Target, a collagen-like protein from Clostridium: MSFDNYCHHHHDHKPNKCFIPPKIQIPRQSGPMGPKGPKGDKGDPGIPGIPGGLLGFADFYNTTEQKLDHNKPIAFANKGISGGKPIVPNAAYTIFTLQKNAKYLVLFQISANGNTSIGLALNGTLIPSSVVTDTGNTDTIGFSIIETTATNYTLSVINNNNSNLNVKDEPSHLIFLQLA

Starting nanobody (VHH), numbered sequentially along the chain: QVQLQESGGGLVQAGGSLRLSCAASGNLSSIFPMGWYRQAPGKERELVASILKNGDALYADSVKGRFTISRDNAKNTVYLQMNSLKPEDTAVYYCAAYDLARLGYTSDNDDDANYWGQGTQVTVSS

The predicted pose of the binder on its target:
Amino acid sequence: MSFDNYCHHHHDHKPNKCFIPPKIQIPRQSGPMGPKGPKGDKGDPGIPGIPGGLLGFADFYNTTEQKLDHNKPIAFANKGISGGKPIVPNAAYTIFTLQKNAKYLVLFQISANGNTSIGLALNGTLIPSSVVTDTGNTDTIGFSIIETTATNYTLSVINNNNSNLNVKDEPSHLIFLQLA
Amino acid sequence: QVQLQESGGGLVQAGGSLRLSCAASGNLSSIFPMGWYRQAPGKERELVASILKNGDALYADSVKGRFTISRDNAKNTVYLQMNSLKPEDTAVYYCAAYDLARLGYTSDNDDDANYWGQGTQVTVSS
Repeated sequence: MSFDNYCHHHHDHKPNKCFIPPKIQIPRQSGPMGPKGPKGDKGDPGIPGIPGGLLGFADFYNTTEQKLDHNKPIAFANKGISGGKPIVPNAAYTIFTLQKNAKYLVLFQISANGNTSIGLALNGTLIPSSVVTDTGNTDTIGFSIIETTATNYTLSVINNNNSNLNVKDEPSHLIFLQLA
Repeated sequence: QVQLQESGGGLVQAGGSLRLSCAASGNLSSIFPMGWYRQAPGKERELVASILKNGDALYADSVKGRFTISRDNAKNTVYLQMNSLKPEDTAVYYCAAYDLARLGYTSDNDDDANYWGQGTQVTVSS
């Protein structure tokens, strides 16, 4: 039985059934007011509108040393808190399948030795505006709002440096917040 | 180096159950995800299930609800309990392990496991 082996960069969604939470991202809607009509008794206030909230979220993190060649993805093989619409890693926890036709805030914080250049790739293609460079032995922190399509919906965090990236065994995080 | 030894395959009637085991040995200090892949004749190898050291698991949709992966870290062994087996589950099942310290360093294929077992045949008769 074949289907997409994860040709790891861009393969189709694994077959997980999504539970769609009832959260709806509708800003600032107040609850319903009673109909305009006869002056009523002092009625209860209308139900407030659904507050803005996240359709999905996940925290994946790393606590293991990694050495990565140019263009290789970082693994985040520990699952933290998540909820809402799923974000599904591959078996190596290097490629993360997002909802199609969606918008995400993606944040990374990478604990690494030496100079870094780290960016996001969507279906294996680097998003140039997501690239963060840093010097010294500090954390490399980046964030971008990305949009997925019907055909571009897998995300990875890649070493954009021409030299090896040396990820420390101190915590590194990849966080997804689905906005729409 | 890491060695993976599968056991537990065989012939079973549809609706039956099997339990696969994969014992790992060698330097396991950076081995985090382990799991099972399968390959049916004429098909590409596919992930069946994987599990982290803390027990968090992933499943292919085709086996979700029927298969359960588990891990005994003290024995360095991963198990796949396969219930409600169907003829479509017939395949060679491979144990796989990911070495996080080496995954992005030595592989041309970012998604490939670093270590593989020899495979064990599972045949589900109708």

All structures and binding outcomes here are computed predictions, with no measured affinities behind them.

## Mutant 1

L52M + N109D was a far poorer predicted binder than the starting sequence. Leu52 in CDR2 had packed against the target's Ala77 and Tyr93, while Asn109 in CDR3 had no stable contact. The mutant could not be placed reliably on the target. A longer, more flexible methionine may have fitted that hydrophobic patch less well, although the added charge at 109 could also have contributed.

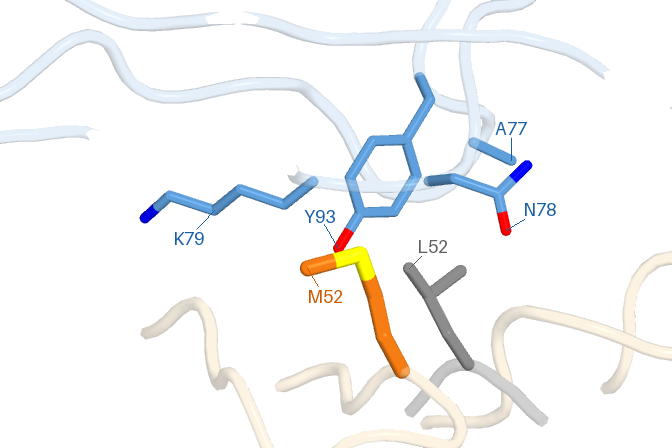
L52M beside target Ala77, Asn78, Lys79 and Tyr93, with the old side chain in gray, the new one in orange and target residues in blue. In every panel, a dashed line is a polar contact in that particular model; the text counts only contacts that most of the models share.

## Mutant 2

L58F + G104W was predicted to be very harmful. Leu58 in CDR2 had rested on target Pro89 and Tyr93, and Gly104 in CDR3 had formed a backbone-to-backbone hydrogen bond with target Asp69. No convincing complex emerged for the mutant. Either ring might have crowded its site, particularly where tryptophan replaced a residue with no side chain.

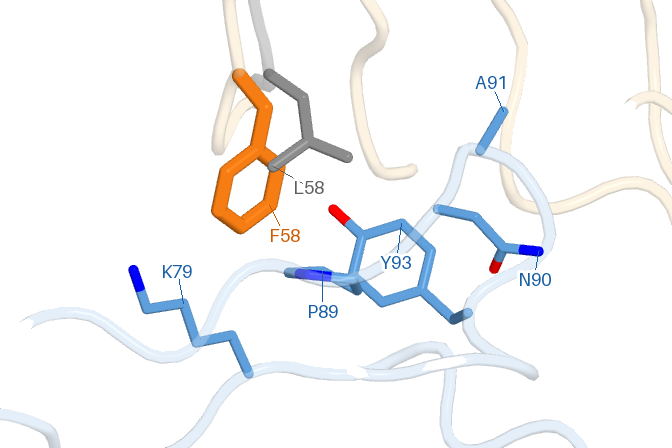
L58F with target Lys79, Pro89, Asn90, Ala91 and Tyr93.

## Mutant 3

With A101V + D110Y + D111S, all in CDR3, predicted affinity was much lower. Asp110 and Asp111 had lain against target Pro73 and Asn90, respectively, and neither replacement held a contact. Valine at 101, like alanine, only grazed the target. The binder shifted and its Leu103 reached target Ala75, which apparently did not make up for the aspartate contacts.

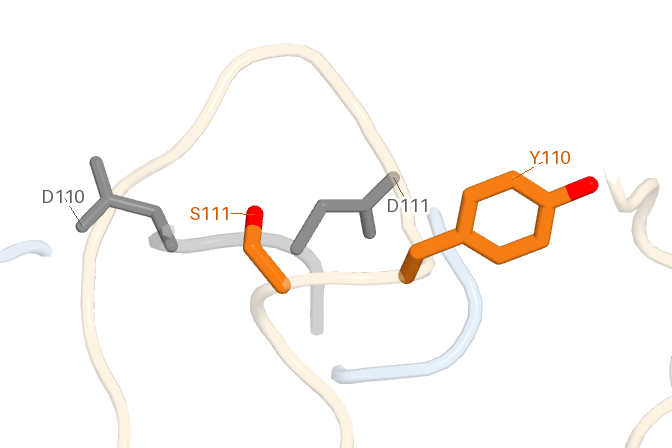
D110Y + D111S, with the old binder overlaid on the new pose and no target residue near enough to draw.

## Mutant 4

L100R + S107G made a much poorer predicted binder. In CDR3, Leu100 had packed on target Thr64, and Ser107 had made a backbone hydrogen bond to target Lys72. The mutant had no dependable binding pose. Arginine may have been too long and charged for the leucine's site, and glycine may have loosened the loop.

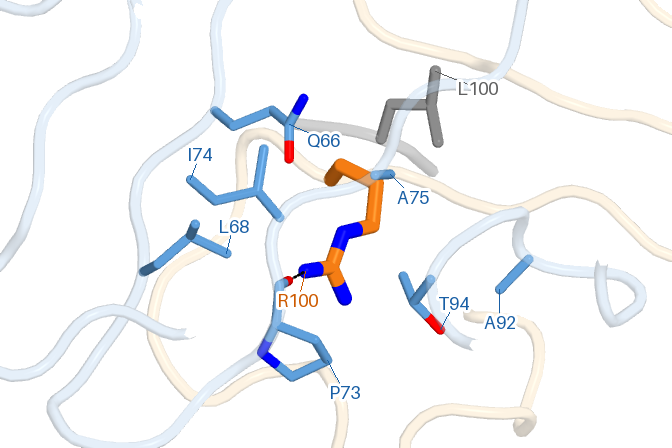
L100R among target Gln66, Leu68, Pro73, Ile74, Ala75, Ala92 and Thr94.

## Mutant 5

Predicted affinity also fell sharply with L100E + D110H + D111N. These CDR3 mutations replaced the residues touching target Thr64, Pro73 and Asn90, and the model found no reliable placement. Both charges had now fared badly at 100, suggesting a preference for a nonpolar side chain, though the loss of both aspartates could equally have explained this result.

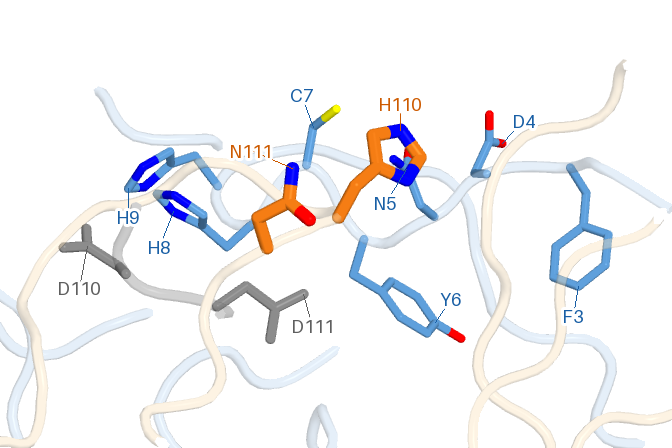
D110H + D111N, with the mutant overlaid on the earlier pose and target Phe3 through His9 drawn.

## Mutant 6

G104R + Y105Q + D110S was predicted to be harmful. The pose moved, and Arg104 formed a salt bridge with target Asp69 in place of glycine's backbone hydrogen bond. Gln105 lost the tyrosine's packing on target Lys67, and Ser110 lost the contact with target Pro73. One attractive charge pair seemingly could not offset those losses along CDR3.

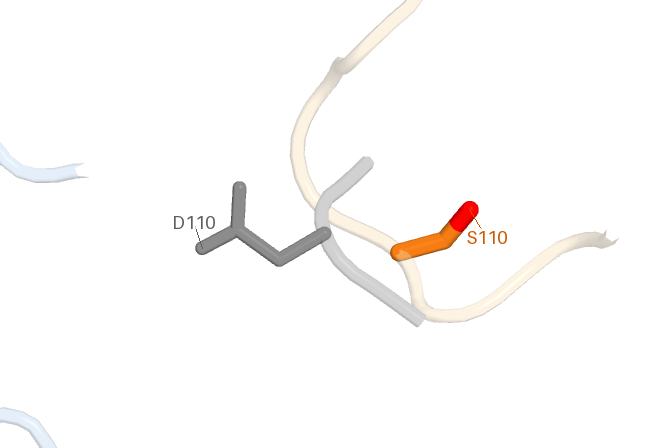
D110S, with the old binder overlaid on the new pose and no target residue within drawing distance.

## Mutant 7

S30T + L100P was a far poorer predicted binder. Ser30 in CDR1 had only brushed target Thr64, and threonine made no lasting contact. In a shifted pose, Pro100 packed on target Gln66 and Ala75 instead of Thr64. Proline is nonpolar but short and restricts the backbone, so position 100 probably needed leucine's shape as well as its hydrophobicity.

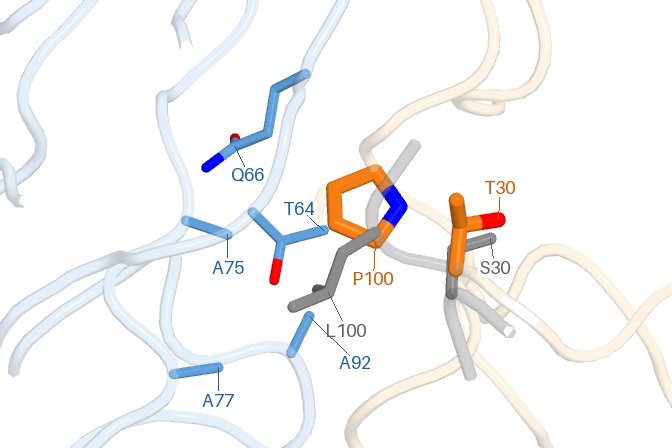
L100P + S30T with target Thr64, Gln66, Ala75, Ala77 and Ala92.

## Mutant 8

Y98F + D108G was predicted to be helpful and became the parent sequence. In CDR3, Phe98 kept the tyrosine's packing on target Ala91 and Ala92, while Gly108 gave up a marginal contact with target Lys72. The pose shifted, adding target Asn78 to the contacts of binder Leu52. Two loop alanines may have suited a ring without a hydroxyl, or glycine may have let CDR3 settle differently; the effects were not separated.

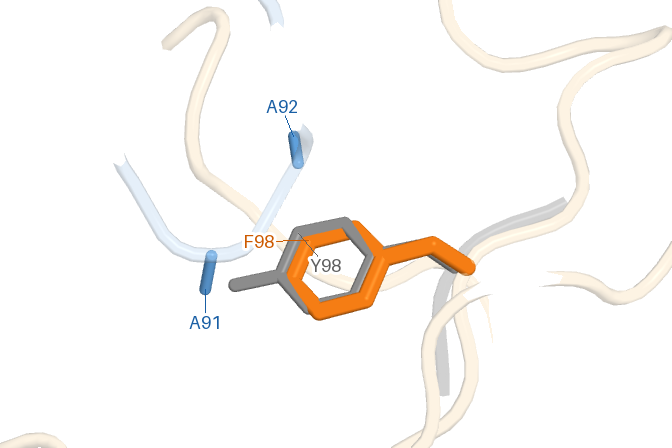
Y98F against target Ala91 and Ala92.

## Mutant 9

N54G + Y105K + N114H had higher predicted affinity than the parent sequence and replaced it. Tyr105 had packed on target Lys67 and Asp69, whereas Lys105 hydrogen-bonded to the backbone of Lys67, a strand residue. Its neighbor Thr106 gained backbone and side-chain hydrogen bonds to Asp69. Binder Leu100 picked up target Gln66, while framework Leu47 left target Ala91.

Gly54 in CDR2 lost a faint contact with target Lys79, and position 114 in CDR3 stayed clear of the target. The new hydrogen bonds were a plausible source of the gain, but no single mutation could be credited.

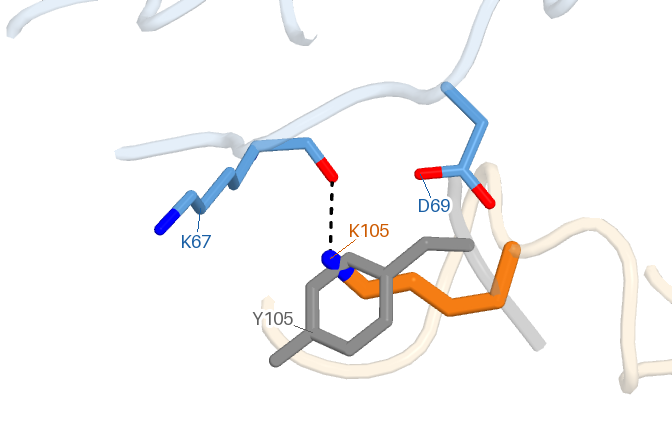
Y105K beside target Lys67 and Asp69.

## Mutant 10

L52T + T106S + G108Y was a poorer predicted binder than the parent sequence. The smaller Thr52 kept target Tyr93 but no longer reached Ala77 or Asn78. Ser106 preserved both hydrogen bonds to target Asp69, and Tyr108 added a backbone hydrogen bond to target Lys72. Binder Leu47 and Leu103 gained contacts with target Ala91 and Ala92, but Leu100 lost target Gln66 and Lys105 lost its hydrogen bond. Those losses and the thinner packing at 52 may have outweighed the additions.

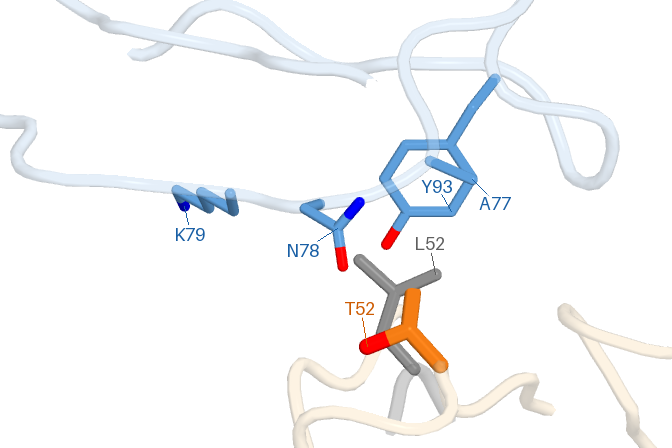
L52T with target Ala77, Asn78, Lys79 and Tyr93.

## Mutant 11

L52R + K105S was predicted to be strongly harmful. It replaced the leucine covering target Ala77, Asn78 and Tyr93 and the lysine bonded to the backbone of target Lys67, leaving no trustworthy pose. Arginine would have brought positive charge to a largely nonpolar patch near target Lys79, and serine was probably too short to stand in for lysine.

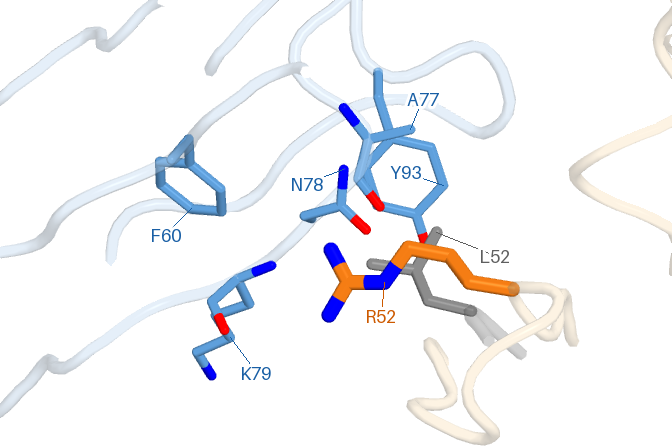
L52R with target Phe60, Ala77, Asn78, Lys79 and Tyr93.

## Mutant 12

F32G + A101L was a better predicted binder and became the parent sequence. Gly32 in CDR1 gave up phenylalanine's packing on target Ala77, while Leu101 in CDR3 reached target Glu65, where alanine had made no stable contact. Binder Leu103 gained target Ala92, and Leu100 lost target Gln66. Leucine could have lain along the nonpolar part of the glutamate, and removing the ring may have made room for CDR3, but either mutation might have carried the gain.

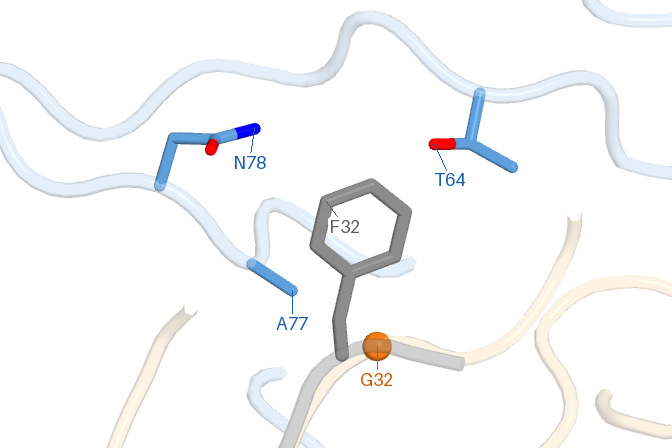
F32G near target Thr64, Ala77 and Asn78.

## Mutant 13

Predicted affinity was far lower for F98V + L101D than for the parent sequence. Val98 still touched target Ala91 and Ala92, but Asp101 lost the leucine's contact with target Glu65, and the binder shifted. Repulsion between the two acidic side chains was a reasonable explanation, and valine may also have covered the alanines less fully than a ring.

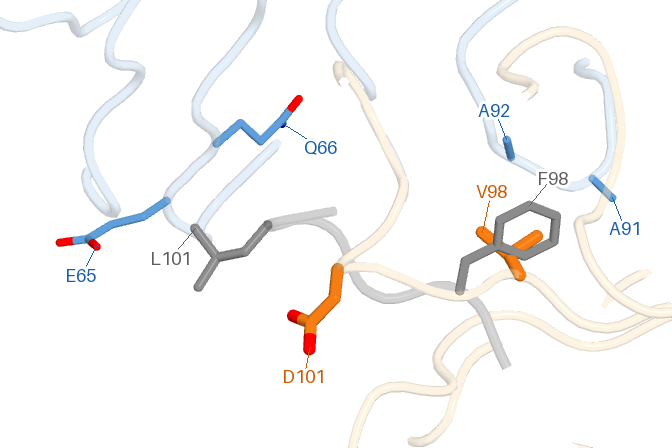
F98V + L101D with target Glu65, Gln66, Ala91 and Ala92.

## Mutant 14

S30R + F98W was predicted to be harmless but no improvement, so the parent sequence was kept. Arg30, like serine, only skimmed target Thr64, and Trp98 maintained the packing on target Ala91 and Ala92. Binder Leu101 gained target Gln66 as Leu103 lost target Ala92. Position 98 appeared to have room for a larger aromatic ring.

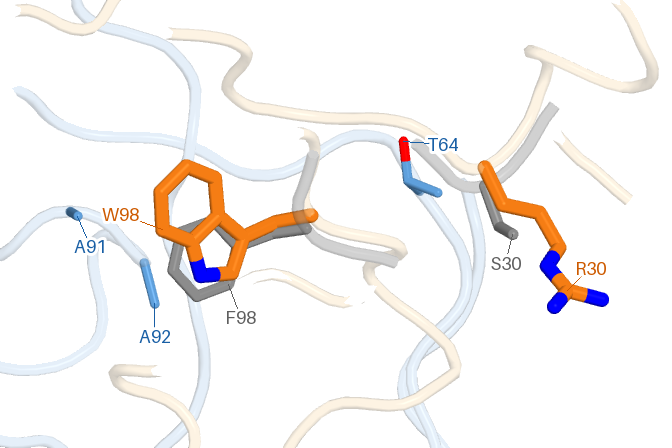
F98W + S30R with target Thr64, Ala91 and Ala92.

## Mutant 15

L58F + L100H + D111P was a much poorer predicted binder. Leu58 had packed on target Pro89 and Tyr93, and Leu100 on target Thr64 and Ala77, while Asp111 had only a glancing contact with target Asn90. The mutant's placement was too uncertain to interpret. Rigid rings may have fitted poorly in both leucine sites, and proline could have distorted CDR3.

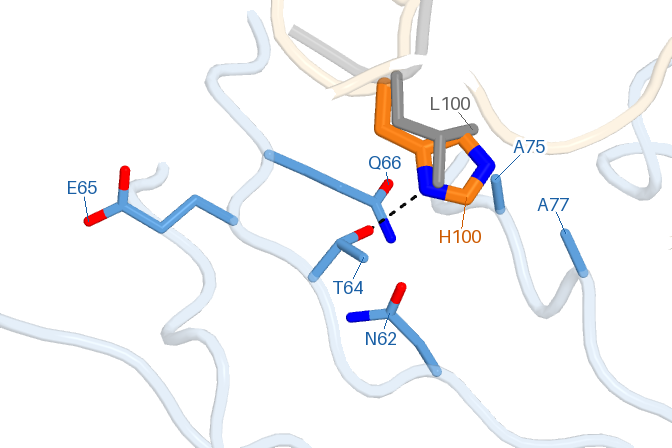
L100H among target Asn62, Thr64, Glu65, Gln66, Ala75 and Ala77.

## Mutant 16

With F98R + D111Q, predicted affinity was lower. Arg98 still packed on target Ala91 and Ala92, and Gln111 lost the faint contact with target Asn90. Binder Asp56 gained a salt bridge to target Lys79 and a hydrogen bond to target Tyr93, and Leu103 reached target Thr94. These contacts did not explain the decline, though a charged group may have suited the alanines less well than a ring.

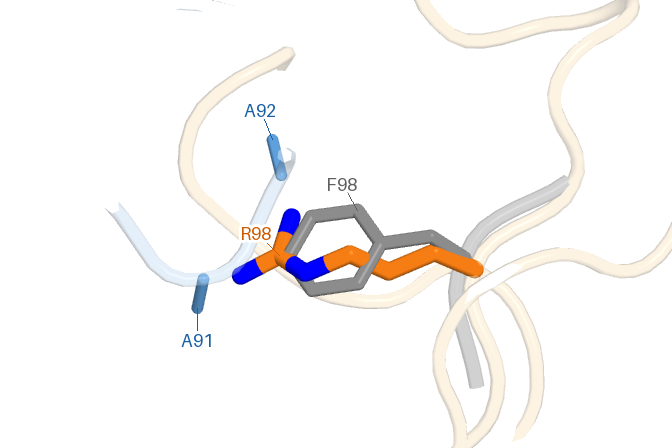
F98R against target Ala91 and Ala92.

## Mutant 17

S30Y + P33T + K105F was predicted to be very harmful. In CDR1, Tyr30 gained packing and a hydrogen bond with target Glu65, while Thr33 exchanged proline's packing on target Ala77 and Tyr93 for a hydrogen bond to the backbone of Ala91. Phe105, whose ring cannot donate lysine's hydrogen bond, made no stable contact. Binder Gly104 and Thr106 lost their backbone hydrogen bonds to target Asp69, and Leu103 left target Ala92. The new CDR1 bonds seemed a poor trade for that packing and the CDR3 network.

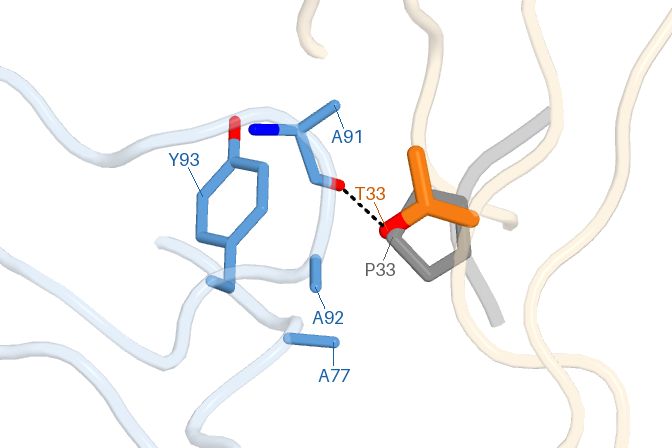
P33T with target Ala77, Ala91, Ala92 and Tyr93.

## Mutant 18

P33L + D56W + F98M gave a far poorer predicted binder, and the parent sequence stayed. Pro33 had packed on target Ala77 and Tyr93, Asp56 in CDR2 on target Lys79, and Phe98 on target Ala91 and Ala92. No credible pose was obtained. Although all three replacements were hydrophobic, losing proline's rigidity, an acid beside a lysine or the aromatic ring could each have hurt.

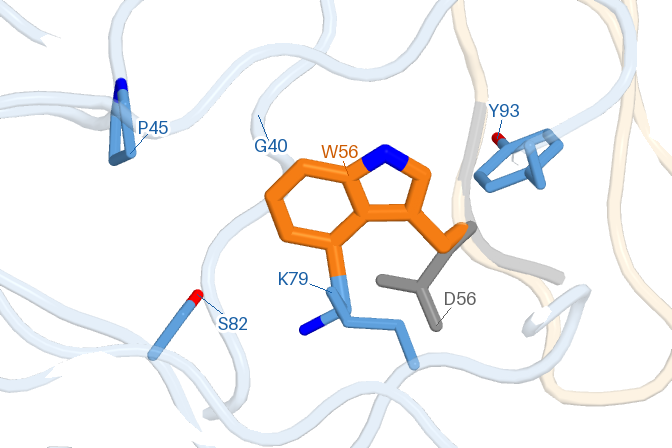
D56W with target Gly40, Pro45, Lys79, Ser82 and Tyr93.

## Final design

Mutant 12 was the best design, a far better predicted binder than the start, with a confidently modelled interface. It carried F32G + N54G + Y98F + A101L + Y105K + D108G + N114H.

Final sequence: QVQLQESGGGLVQAGGSLRLSCAASGNLSSIGPMGWYRQAPGKERELVASILKGGDALYADSVKGRFTISRDNAKNTVYLQMNSLKPEDTAVYYCAAFDLLRLGKTSGNDDDAHYWGQGTQVTVSS

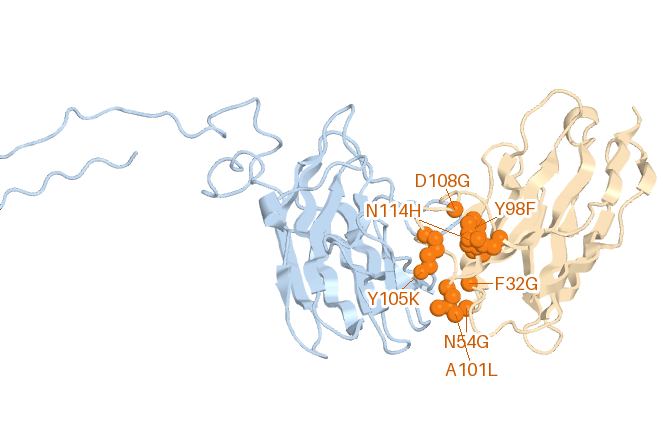
The whole final complex, with the target in pale blue, the binder in pale orange and side chains that differ from the start as orange spheres.

## What the predictions favored

Mutations were always made in groups, so these preferences are inferences. The predictions favored compact nonpolar side chains around target Tyr93: binder Pro33 and Leu52, which also covered target Ala77, and Leu58, which also covered target Pro89. Binder Leu100 sat on target Thr64 and Ala77, and Leu101 on Glu65. Target Ala91 and Ala92 were best matched by phenylalanine or tryptophan at binder position 98, with Leu103 also on Ala92.

The favored polar contacts centered on target Lys67 and Asp69. Binder Lys105 bonded to the Lys67 backbone, while the Gly104 backbone and a small hydroxyl-bearing residue at 106 held Asp69. Acidic binder residues met the other nearby target lysines, with Asp110 in a salt bridge to Lys72 and Asp56 against Lys79.

The predictions argued against replacing Pro33, Leu52, Leu58, Leu100, Asp110 or Asp111, and against bulk at 104, an acid at 101 or a nonaromatic residue at 98. New salt bridges and hydrogen bonds did not raise predicted affinity when they cost the established packing or the backbone bonds to target Asp69.